Mutating a nanobody against a putative polyhydroxyalkanoic acid system protein

The target was a putative polyhydroxyalkanoic acid system protein: MSAIHIHRHHQLGLPQARNIARQWATKAERKFDLRCHYISGDAQDTVRFERSGIQGTLQVRADQFELSAQLGFLFSAFAPSIEAQIAAQIDSLLHAHSTQPA

The starting nanobody, numbered sequentially along its chain, was: EVQLVESGGRLVRTGGSLRLSCAASGSTFSNLIFGWFRQAPGKEREVVALIDVDGGSTWHADFVKGRFTISRDNAKNTVYLQMNSLKPEDTAVYYCAALLLPNLRFYWGQGTQVTVSS

Predicted structure:
Amino acid sequence: MSAIHIHRHHQLGLPQARNIARQWATKAERKFDLRCHYISGDAQDTVRFERSGIQGTLQVRADQFELSAQLGFLFSAFAPSIEAQIAAQIDSLLHAHSTQPA
Amino acid sequence: EVQLVESGGRLVRTGGSLRLSCAASGSTFSNLIFGWFRQAPGKEREVVALIDVDGGSTWHADFVKGRFTISRDNAKNTVYLQMNSLKPEDTAVYYCAALLLPNLRFYWGQGTQVTVSS
Repeated sequence: MSAIHIHRHHQLGLPQARNIARQWATKAERKFDLRCHYISGDAQDTVRFERSGIQGTLQVRADQFELSAQLGFLFSAFAPSIEAQIAAQIDSLLHAHSTQPA
Repeated sequence: EVQLVESGGRLVRTGGSLRLSCAASGSTFSNLIFGWFRQAPGKEREVVALIDVDGGSTWHADFVKGRFTISRDNAKNTVYLQMNSLKPEDTAVYYCAALLLPNLRFYWGQGTQVTVSS
């Protein structure tokens, strides 16, 4: 499996984690040219995302985000750099939440 | 829109050296990650070397075992592949590829033929 796996713990609780995940999905569609589908559940949500050569999920829980993606042949050559870009987007949103004024 | 133009592919003898160049235009060079790929007849395309945006992080495939070196010259918007100790199994079309950050748009050159004779 030529794959990306990103795991981030947080203490947001599910309502705020959902807010962050929706923001991530909106930005990911614009920045990474992904098509995202948000699936709500009771204890966790899932964002399914795809484009040609990239597909995966972001699992949204009260205390963590877990992203897994499969990369096609051409993108798999750049897997570490793609992982860093996706992780940076998640980290940016988590940081902005924790330092957001008023 | 990024355009990549490779040059330098030619016929060389076993044990020889060759430098490939890839000139990039049409976007900010510092937002591009580059790679050299190759495809021999009847084989799948394979990654040869990668270089990150800052030029300090590089990766090379094991099958080139210190014989090939990727580098970039940001002032000239150009990426290089220095190929030393060439073997007949290095015969392939070599492609320059770029990934534009952050949108992950992928760009290919047209390829340049490298032929290594016995």

All structures and binding changes described here were computed, not measured in the lab.

The first mutation, asparagine 31 to serine in the binder's CDR1 loop, left predicted engagement of the target about the same. Neither residue kept a steady contact with the target, so exchanging one small polar side chain for another probably mattered little. The starting design remained the parent, the best design so far and the basis for the next mutant.

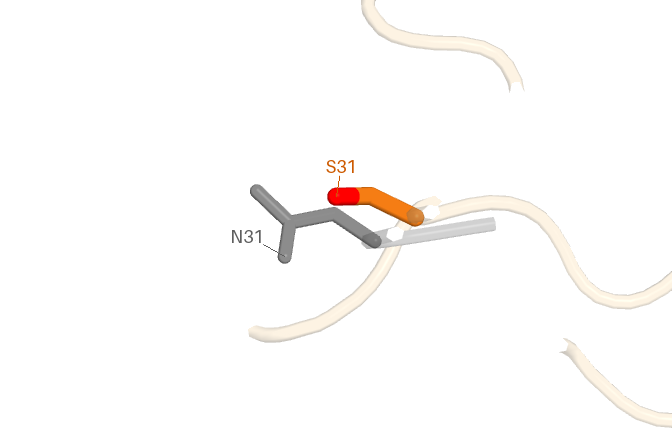
Asparagine 31 to serine, with the old side chain gray and the new one orange; target residues, blue in other close-ups, are too distant to appear. Only one of the repeated predictions is pictured each time, with dashes for its possible hydrogen bonds; the text follows the consensus of the predictions, so the two can differ.

Benchmarked against the parent, the leucine 99 to phenylalanine mutant in CDR3 ranked lower for predicted binding. Leu99 had nestled against the target's Phe75, Phe78 and Ile82, a hydrophobic helical patch, whereas the mutant could not be placed reliably. Phenylalanine is also hydrophobic, so the likely difficulty was fitting its larger, rigid ring. Leucine was kept.

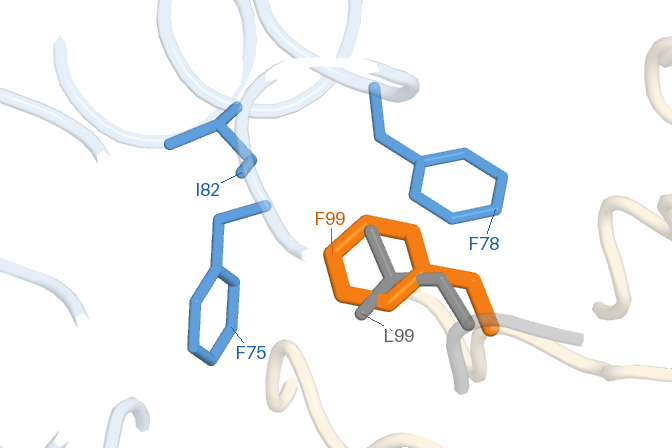
Leucine 99 to phenylalanine, beside the target's Phe75, Phe78 and Ile82.

Next to the parent, a mutant combining aspartate 52 to serine in CDR2 with asparagine 103 to aspartate in CDR3 was predicted to bind worse. Asp52 had only grazed the target's Ser81, while Asn103 had made a backbone hydrogen bond with the target's Arg51. No dependable complex emerged, and neither mutation could be blamed individually. Both were dropped.

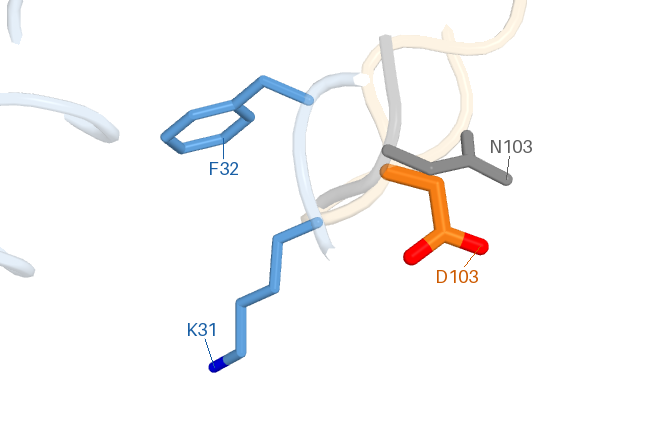
Asparagine 103 to aspartate, near the target's Lys31 and Phe32.

When leucine 50 to glutamine was modeled in CDR2, the stability of the complex was essentially unaffected. Glutamine lay against the target's Ala77 and Phe78, just as leucine had. Its methylene groups may have supplied enough nonpolar surface despite the polar tip. With no clear gain, the parent kept Leu50.

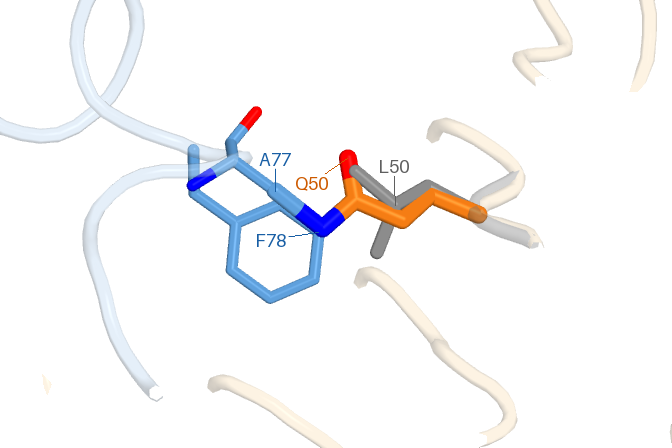
Leucine 50 to glutamine by the target's Ala77 and Phe78, with the old binder superimposed on the new pose.

Changing leucine 101 to tyrosine in CDR3 sent predicted binding down relative to the parent. Leu101 had rested against the target's Gln85, a reminder that polar residues also offer carbon surface for packing. The mutant's position on the target was uncertain, but a broad aromatic ring may have matched this spot less well. It was not carried forward.

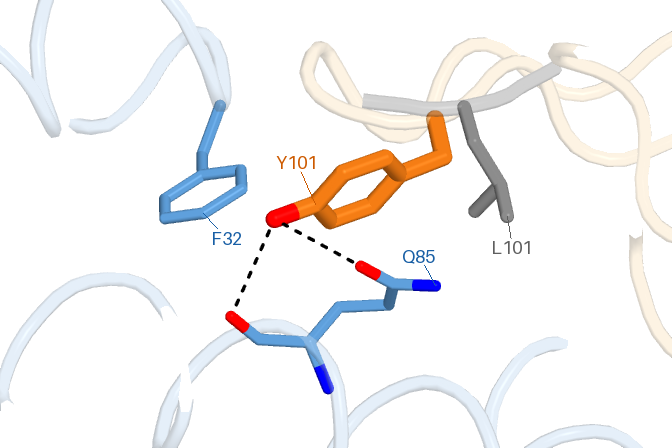
Leucine 101 to tyrosine, with the target's Phe32 and Gln85.

Following two CDR3 mutations, leucine 99 to phenylalanine and asparagine 103 to isoleucine, the complex was predicted to be less stable. In the parent, Leu99 met the target's Phe75, Phe78 and Ile82, and Asn103 had its backbone hydrogen bond with Arg51. The mutant gave no trustworthy arrangement and was discarded. Because Phe99 had already been unfavorable alone, this said little about Ile103.

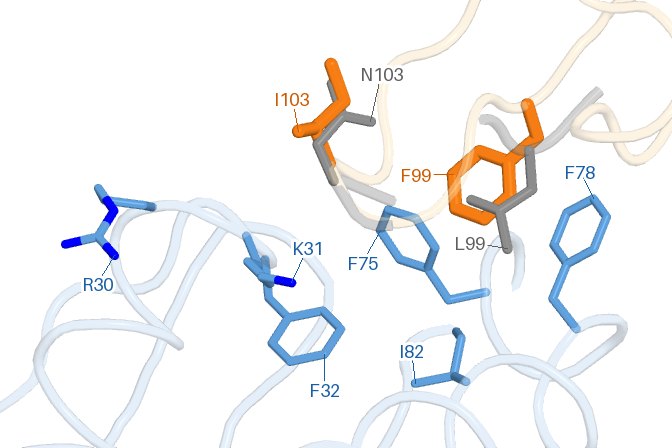
Leucine 99 to phenylalanine and asparagine 103 to isoleucine, among the target's Arg30, Lys31, Phe32, Phe75, Phe78 and Ile82.

The outcome of pairing aspartate 52 to asparagine with leucine 104 to valine was a loss in predicted engagement. Asp52 had merely brushed the target's Ser81, but Leu104 in CDR3 had contacted its Phe32 and Ile82 and formed a backbone hydrogen bond with Arg51. The shorter valine may have fallen short of those hydrophobic partners, although two simultaneous changes and an uncertain structure left the cause open. The parent stood.

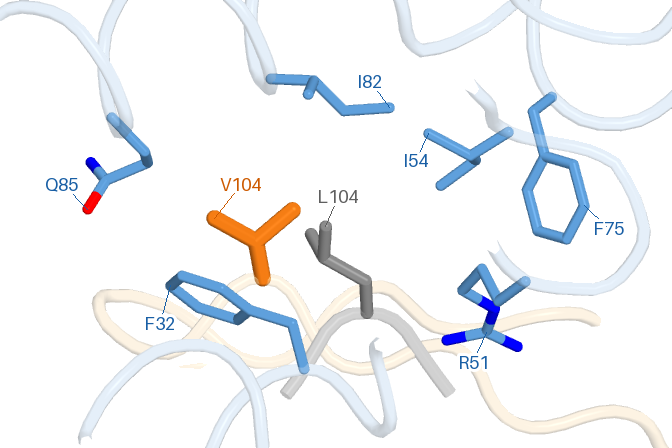
Leucine 104 to valine, amid target residues including Phe32, Arg51, Ile54 and Ile82.

Compared with the parent, the leucine 104 to glutamine mutant ranked lower for predicted binding. It had no reliable placement, so the fate of the backbone hydrogen bond with the target's Arg51 was unknown. Burying an amide beside the target's Phe32 and Ile82 would plausibly cost hydrogen bonds to water without replacing them. The substitution tolerated at binder position 50 was thus unfavorable here, and Leu104 stayed.

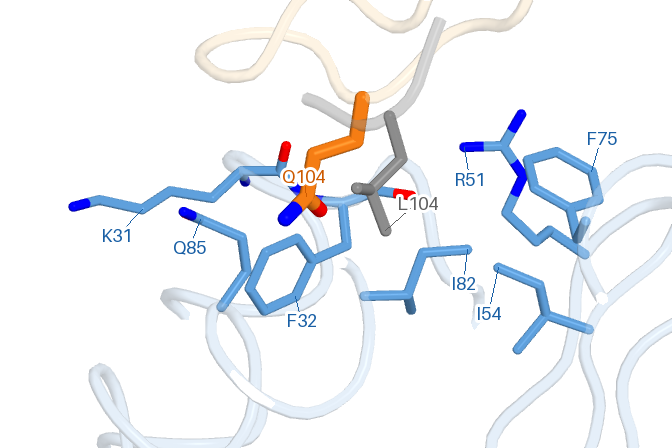
Leucine 104 to glutamine, superimposed on the parent's pose, near target residues including Phe32, Arg51 and Ile82.

Set beside the parent, the leucine 101 to arginine mutant was expected to bind worse. Arginine could in principle hydrogen bond with the target's Gln85, leucine's packing partner, but no convincing complex was obtained. A long, flexible, charged side chain seemed a poor substitute for compact nonpolar contact, and it was rejected.

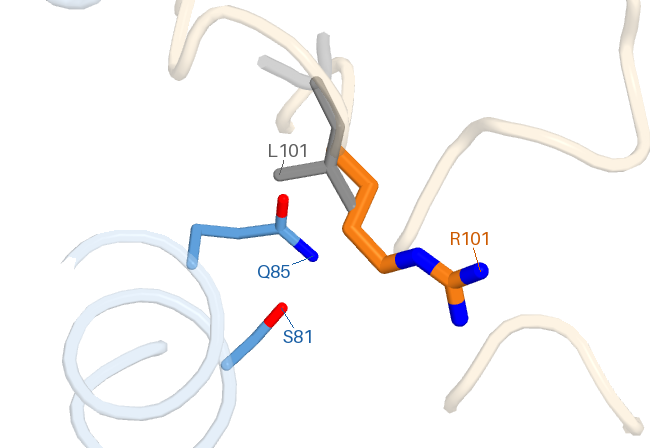
Leucine 101 to arginine, near the target's Ser81 and Gln85.

When phenylalanine 34 to asparagine in CDR1 and leucine 101 to aspartate were modeled together, the complex was destabilized. Phe34 had made only glancing contact with the target's Phe78, and Leu101 had leaned on its Gln85. The mutant's contacts could not be established. The loss fitted the earlier results at position 101, but removing the ring at 34 might also have contributed. Neither mutation was kept.

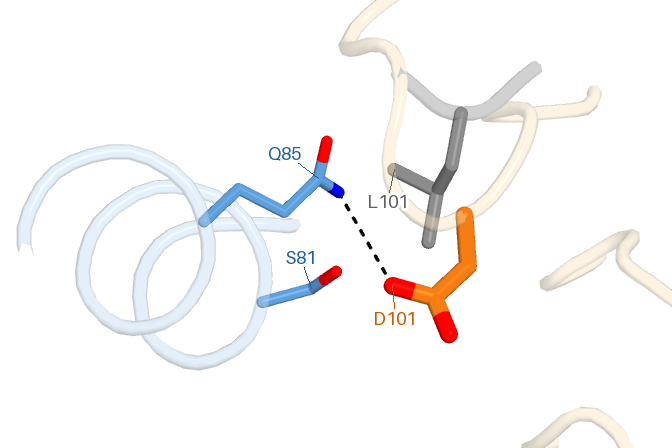
Leucine 101 to aspartate, near the target's Ser81 and Gln85.

Introducing isoleucine 33 to leucine in CDR1 together with asparagine 103 to tyrosine sent predicted binding up relative to the parent. Leu33 preserved isoleucine's contact with the target's Phe78 and also reached Ser81, perhaps because leucine branches farther from the backbone. Tyr103 lightly touched the target's Lys31, Phe32 and Arg51, without the backbone hydrogen bond that Asn103 had made. Elsewhere, the binder's Leu99 lost contact with the target's Phe75. Neither mutation was tried alone, so the credit belonged to the pair, and this mutant became the parent.

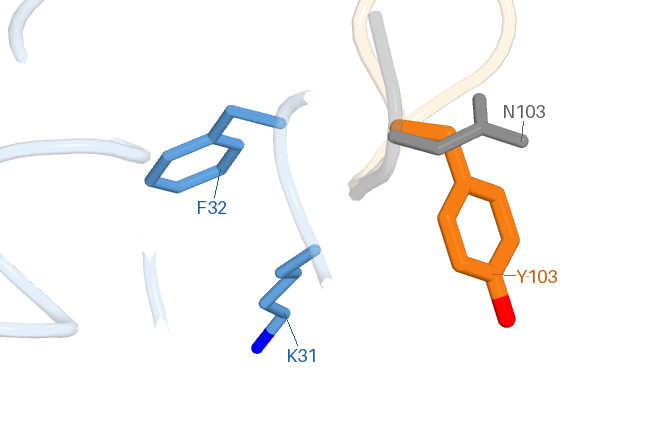
Asparagine 103 to tyrosine, beside the target's Lys31 and Phe32.

Following mutation of leucine 101 to threonine, the computed complex was less stable than that of the new parent. Threonine still met the target's Gln85, but the binder's Leu50 lost its contact with the target's Ala77. The smaller, more polar residue may have altered how the nanobody sat, so retaining the local contact was not enough. Leu101 was kept.

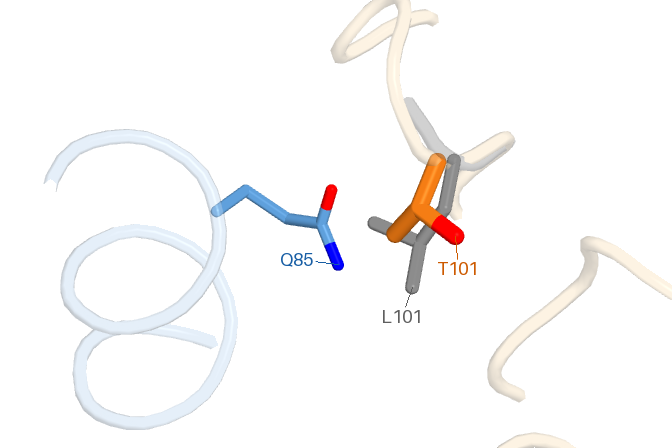
Leucine 101 to threonine, beside the target's Gln85.

The effect of phenylalanine 106 to glycine in CDR3 on predicted engagement was an improvement. The parent's ring had pressed against the target's Leu74, Phe75 and Phe78, whereas glycine only skimmed the first two. Other binder residues gained contacts, however: framework Phe37 with the target's Leu74, framework Trp108 with Phe73, and Leu99 once more with Phe75, although Leu33 let go of Ser81. Removing the ring, or freeing the backbone, probably let the hydrophobic surfaces settle together. A side chain with many contacts can still hold its neighbors back. This mutant became the parent.

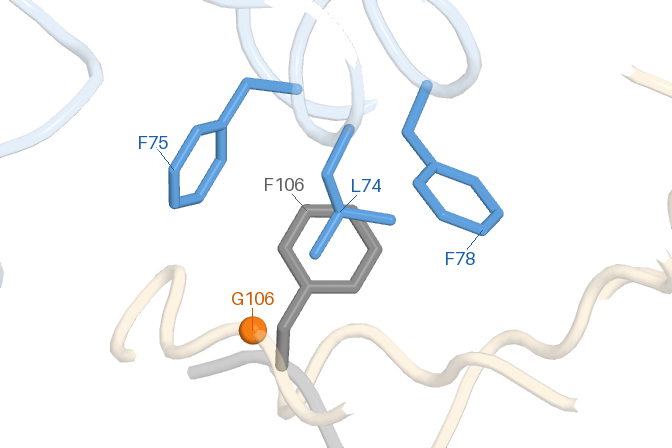
Phenylalanine 106 to glycine, with the target's Leu74, Phe75 and Phe78.

Benchmarked against that parent, the leucine 99 to isoleucine mutant ranked higher for predicted binding. Ile99 retained the contacts with the target's Phe75, Phe78 and Ile82 and added Leu74, while the binder's framework Val47 came against the target's Phe73. The two isomers share size and hydrophobic character, so the gain likely came from shape, with branching nearer the backbone suiting this patch. Ile99 was carried into the parent.

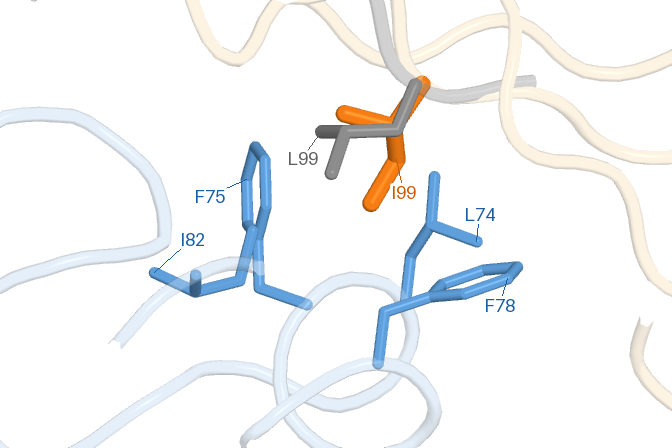
Leucine 99 to isoleucine, among the target's Leu74, Phe75, Phe78 and Ile82.

Next to the updated parent, the aspartate 52 to asparagine mutant was predicted to bind about equally well. Asp52 had no lasting target contact at this stage, and asparagine only grazed the target's Ser81, so the charge appeared unimportant. This hinted that Val104 had caused the loss in the earlier pair, though the parent had since changed. Asp52 stayed.

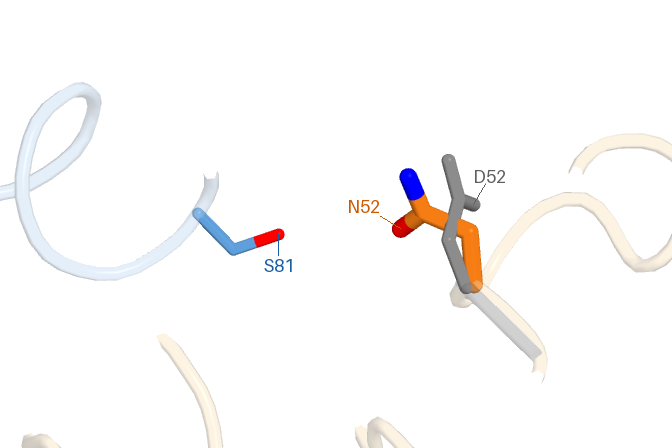
Aspartate 52 to asparagine, near the target's Ser81.

When phenylalanine 34 to tyrosine was modeled, the complex was about as stable as before. Both rings made only marginal contact with the target's Phe78, and the added hydroxyl apparently found nothing useful to do at the interface. The parent was unchanged.

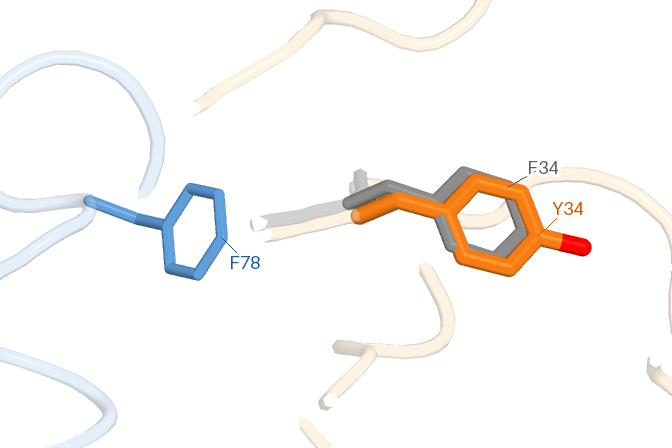
Phenylalanine 34 to tyrosine, near the target's Phe78.

Mutating glycine 35 to proline in CDR1 sent predicted binding far below the parent's. Gly35 had been just within reach of the target's Phe78, and the mutant could not be positioned with confidence. Proline adds bulk, restricts the backbone and removes an amide hydrogen, any of which might have disturbed the nanobody's binding face. Glycine was retained.

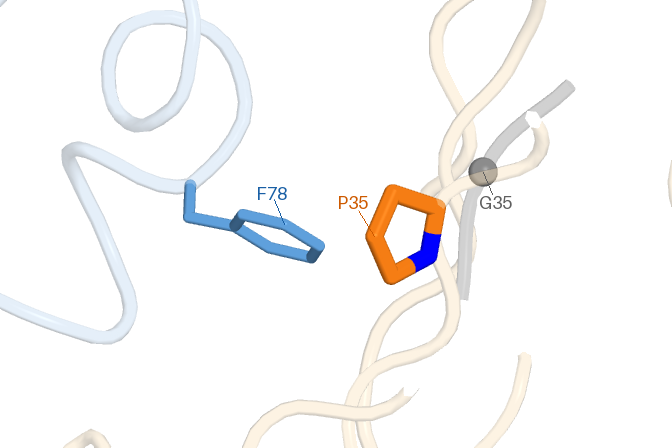
Glycine 35 to proline, beside the target's Phe78.

Following phenylalanine 34 to methionine together with glycine 35 to isoleucine, the predicted complex was far less stable. Met34 kept a faint contact with the target's Phe78, and Ile35 reached its Leu74. Meanwhile, the binder's Phe37 lost the target's Leu74 and Ala77, and Trp108 lost Phe73. A side chain at position 35 may have wedged the target away from the framework, consistent with the proline result, though a contribution from Met34 could not be excluded. Both mutations were dropped.

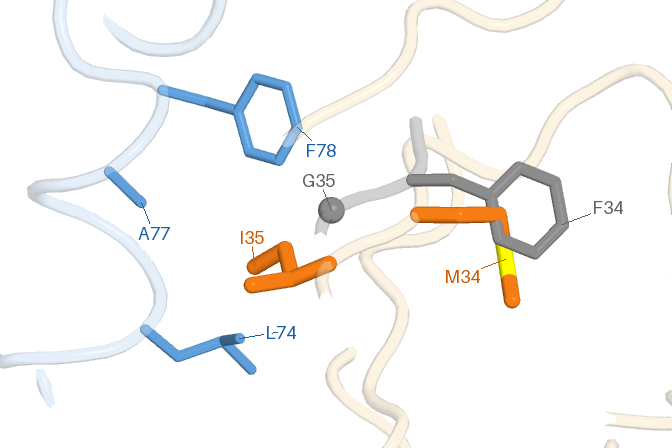
Phenylalanine 34 to methionine and glycine 35 to isoleucine, with the target's Leu74, Ala77 and Phe78.

The best design overall ranked far above the start for predicted binding, and its interface was modeled with confidence. It carried isoleucine 33 to leucine, leucine 99 to isoleucine, asparagine 103 to tyrosine and phenylalanine 106 to glycine.

Its sequence was: EVQLVESGGRLVRTGGSLRLSCAASGSTFSNLLFGWFRQAPGKEREVVALIDVDGGSTWHADFVKGRFTISRDNAKNTVYLQMNSLKPEDTAVYYCAAILLPYLRGYWGQGTQVTVSS

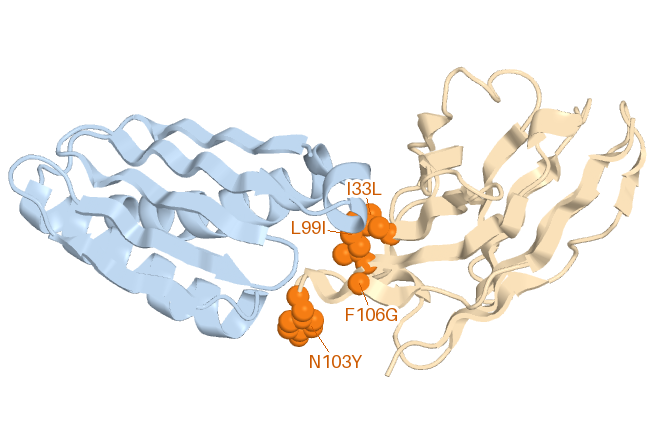
The final complex, with the target pale blue, the binder pale orange and the side chains that differ from the start as orange spheres.

The predictions favored a binder that fitted closely around the target's hydrophobic helical surface, formed by Phe73, Leu74, Phe75, Ala77, Phe78 and Ile82. Medium-sized aliphatic residues in CDR3 carried much of the interface. Isoleucine did best at binder position 99, against that patch, and leucine at 101, against the target's Gln85. Leucine was also preferred at 104, where it ultimately contacted the target's Phe32, Ile54, Ile82 and Gln85 and made a backbone hydrogen bond with Arg51. The binder's Leu33 and Tyr103 were favored as a pair, with Leu33 on the target's Phe78 and Tyr103 joining its neighbor Pro102 against the target's Lys31.

The predictions also favored glycine at binder positions 35 and 106, probably because it left room for the target to approach the framework. There the binder's Phe37, Arg45, Val47 and Trp108 together met the target's Phe73, Leu74 and Ala77. Binder positions 31, 34, 50 and 52 each tolerated the single substitution tried, without clear benefit. The changes to avoid, as modeled, were added bulk at 35, phenylalanine at 99 or 106, and polar or charged replacements for the leucines at 101 and 104.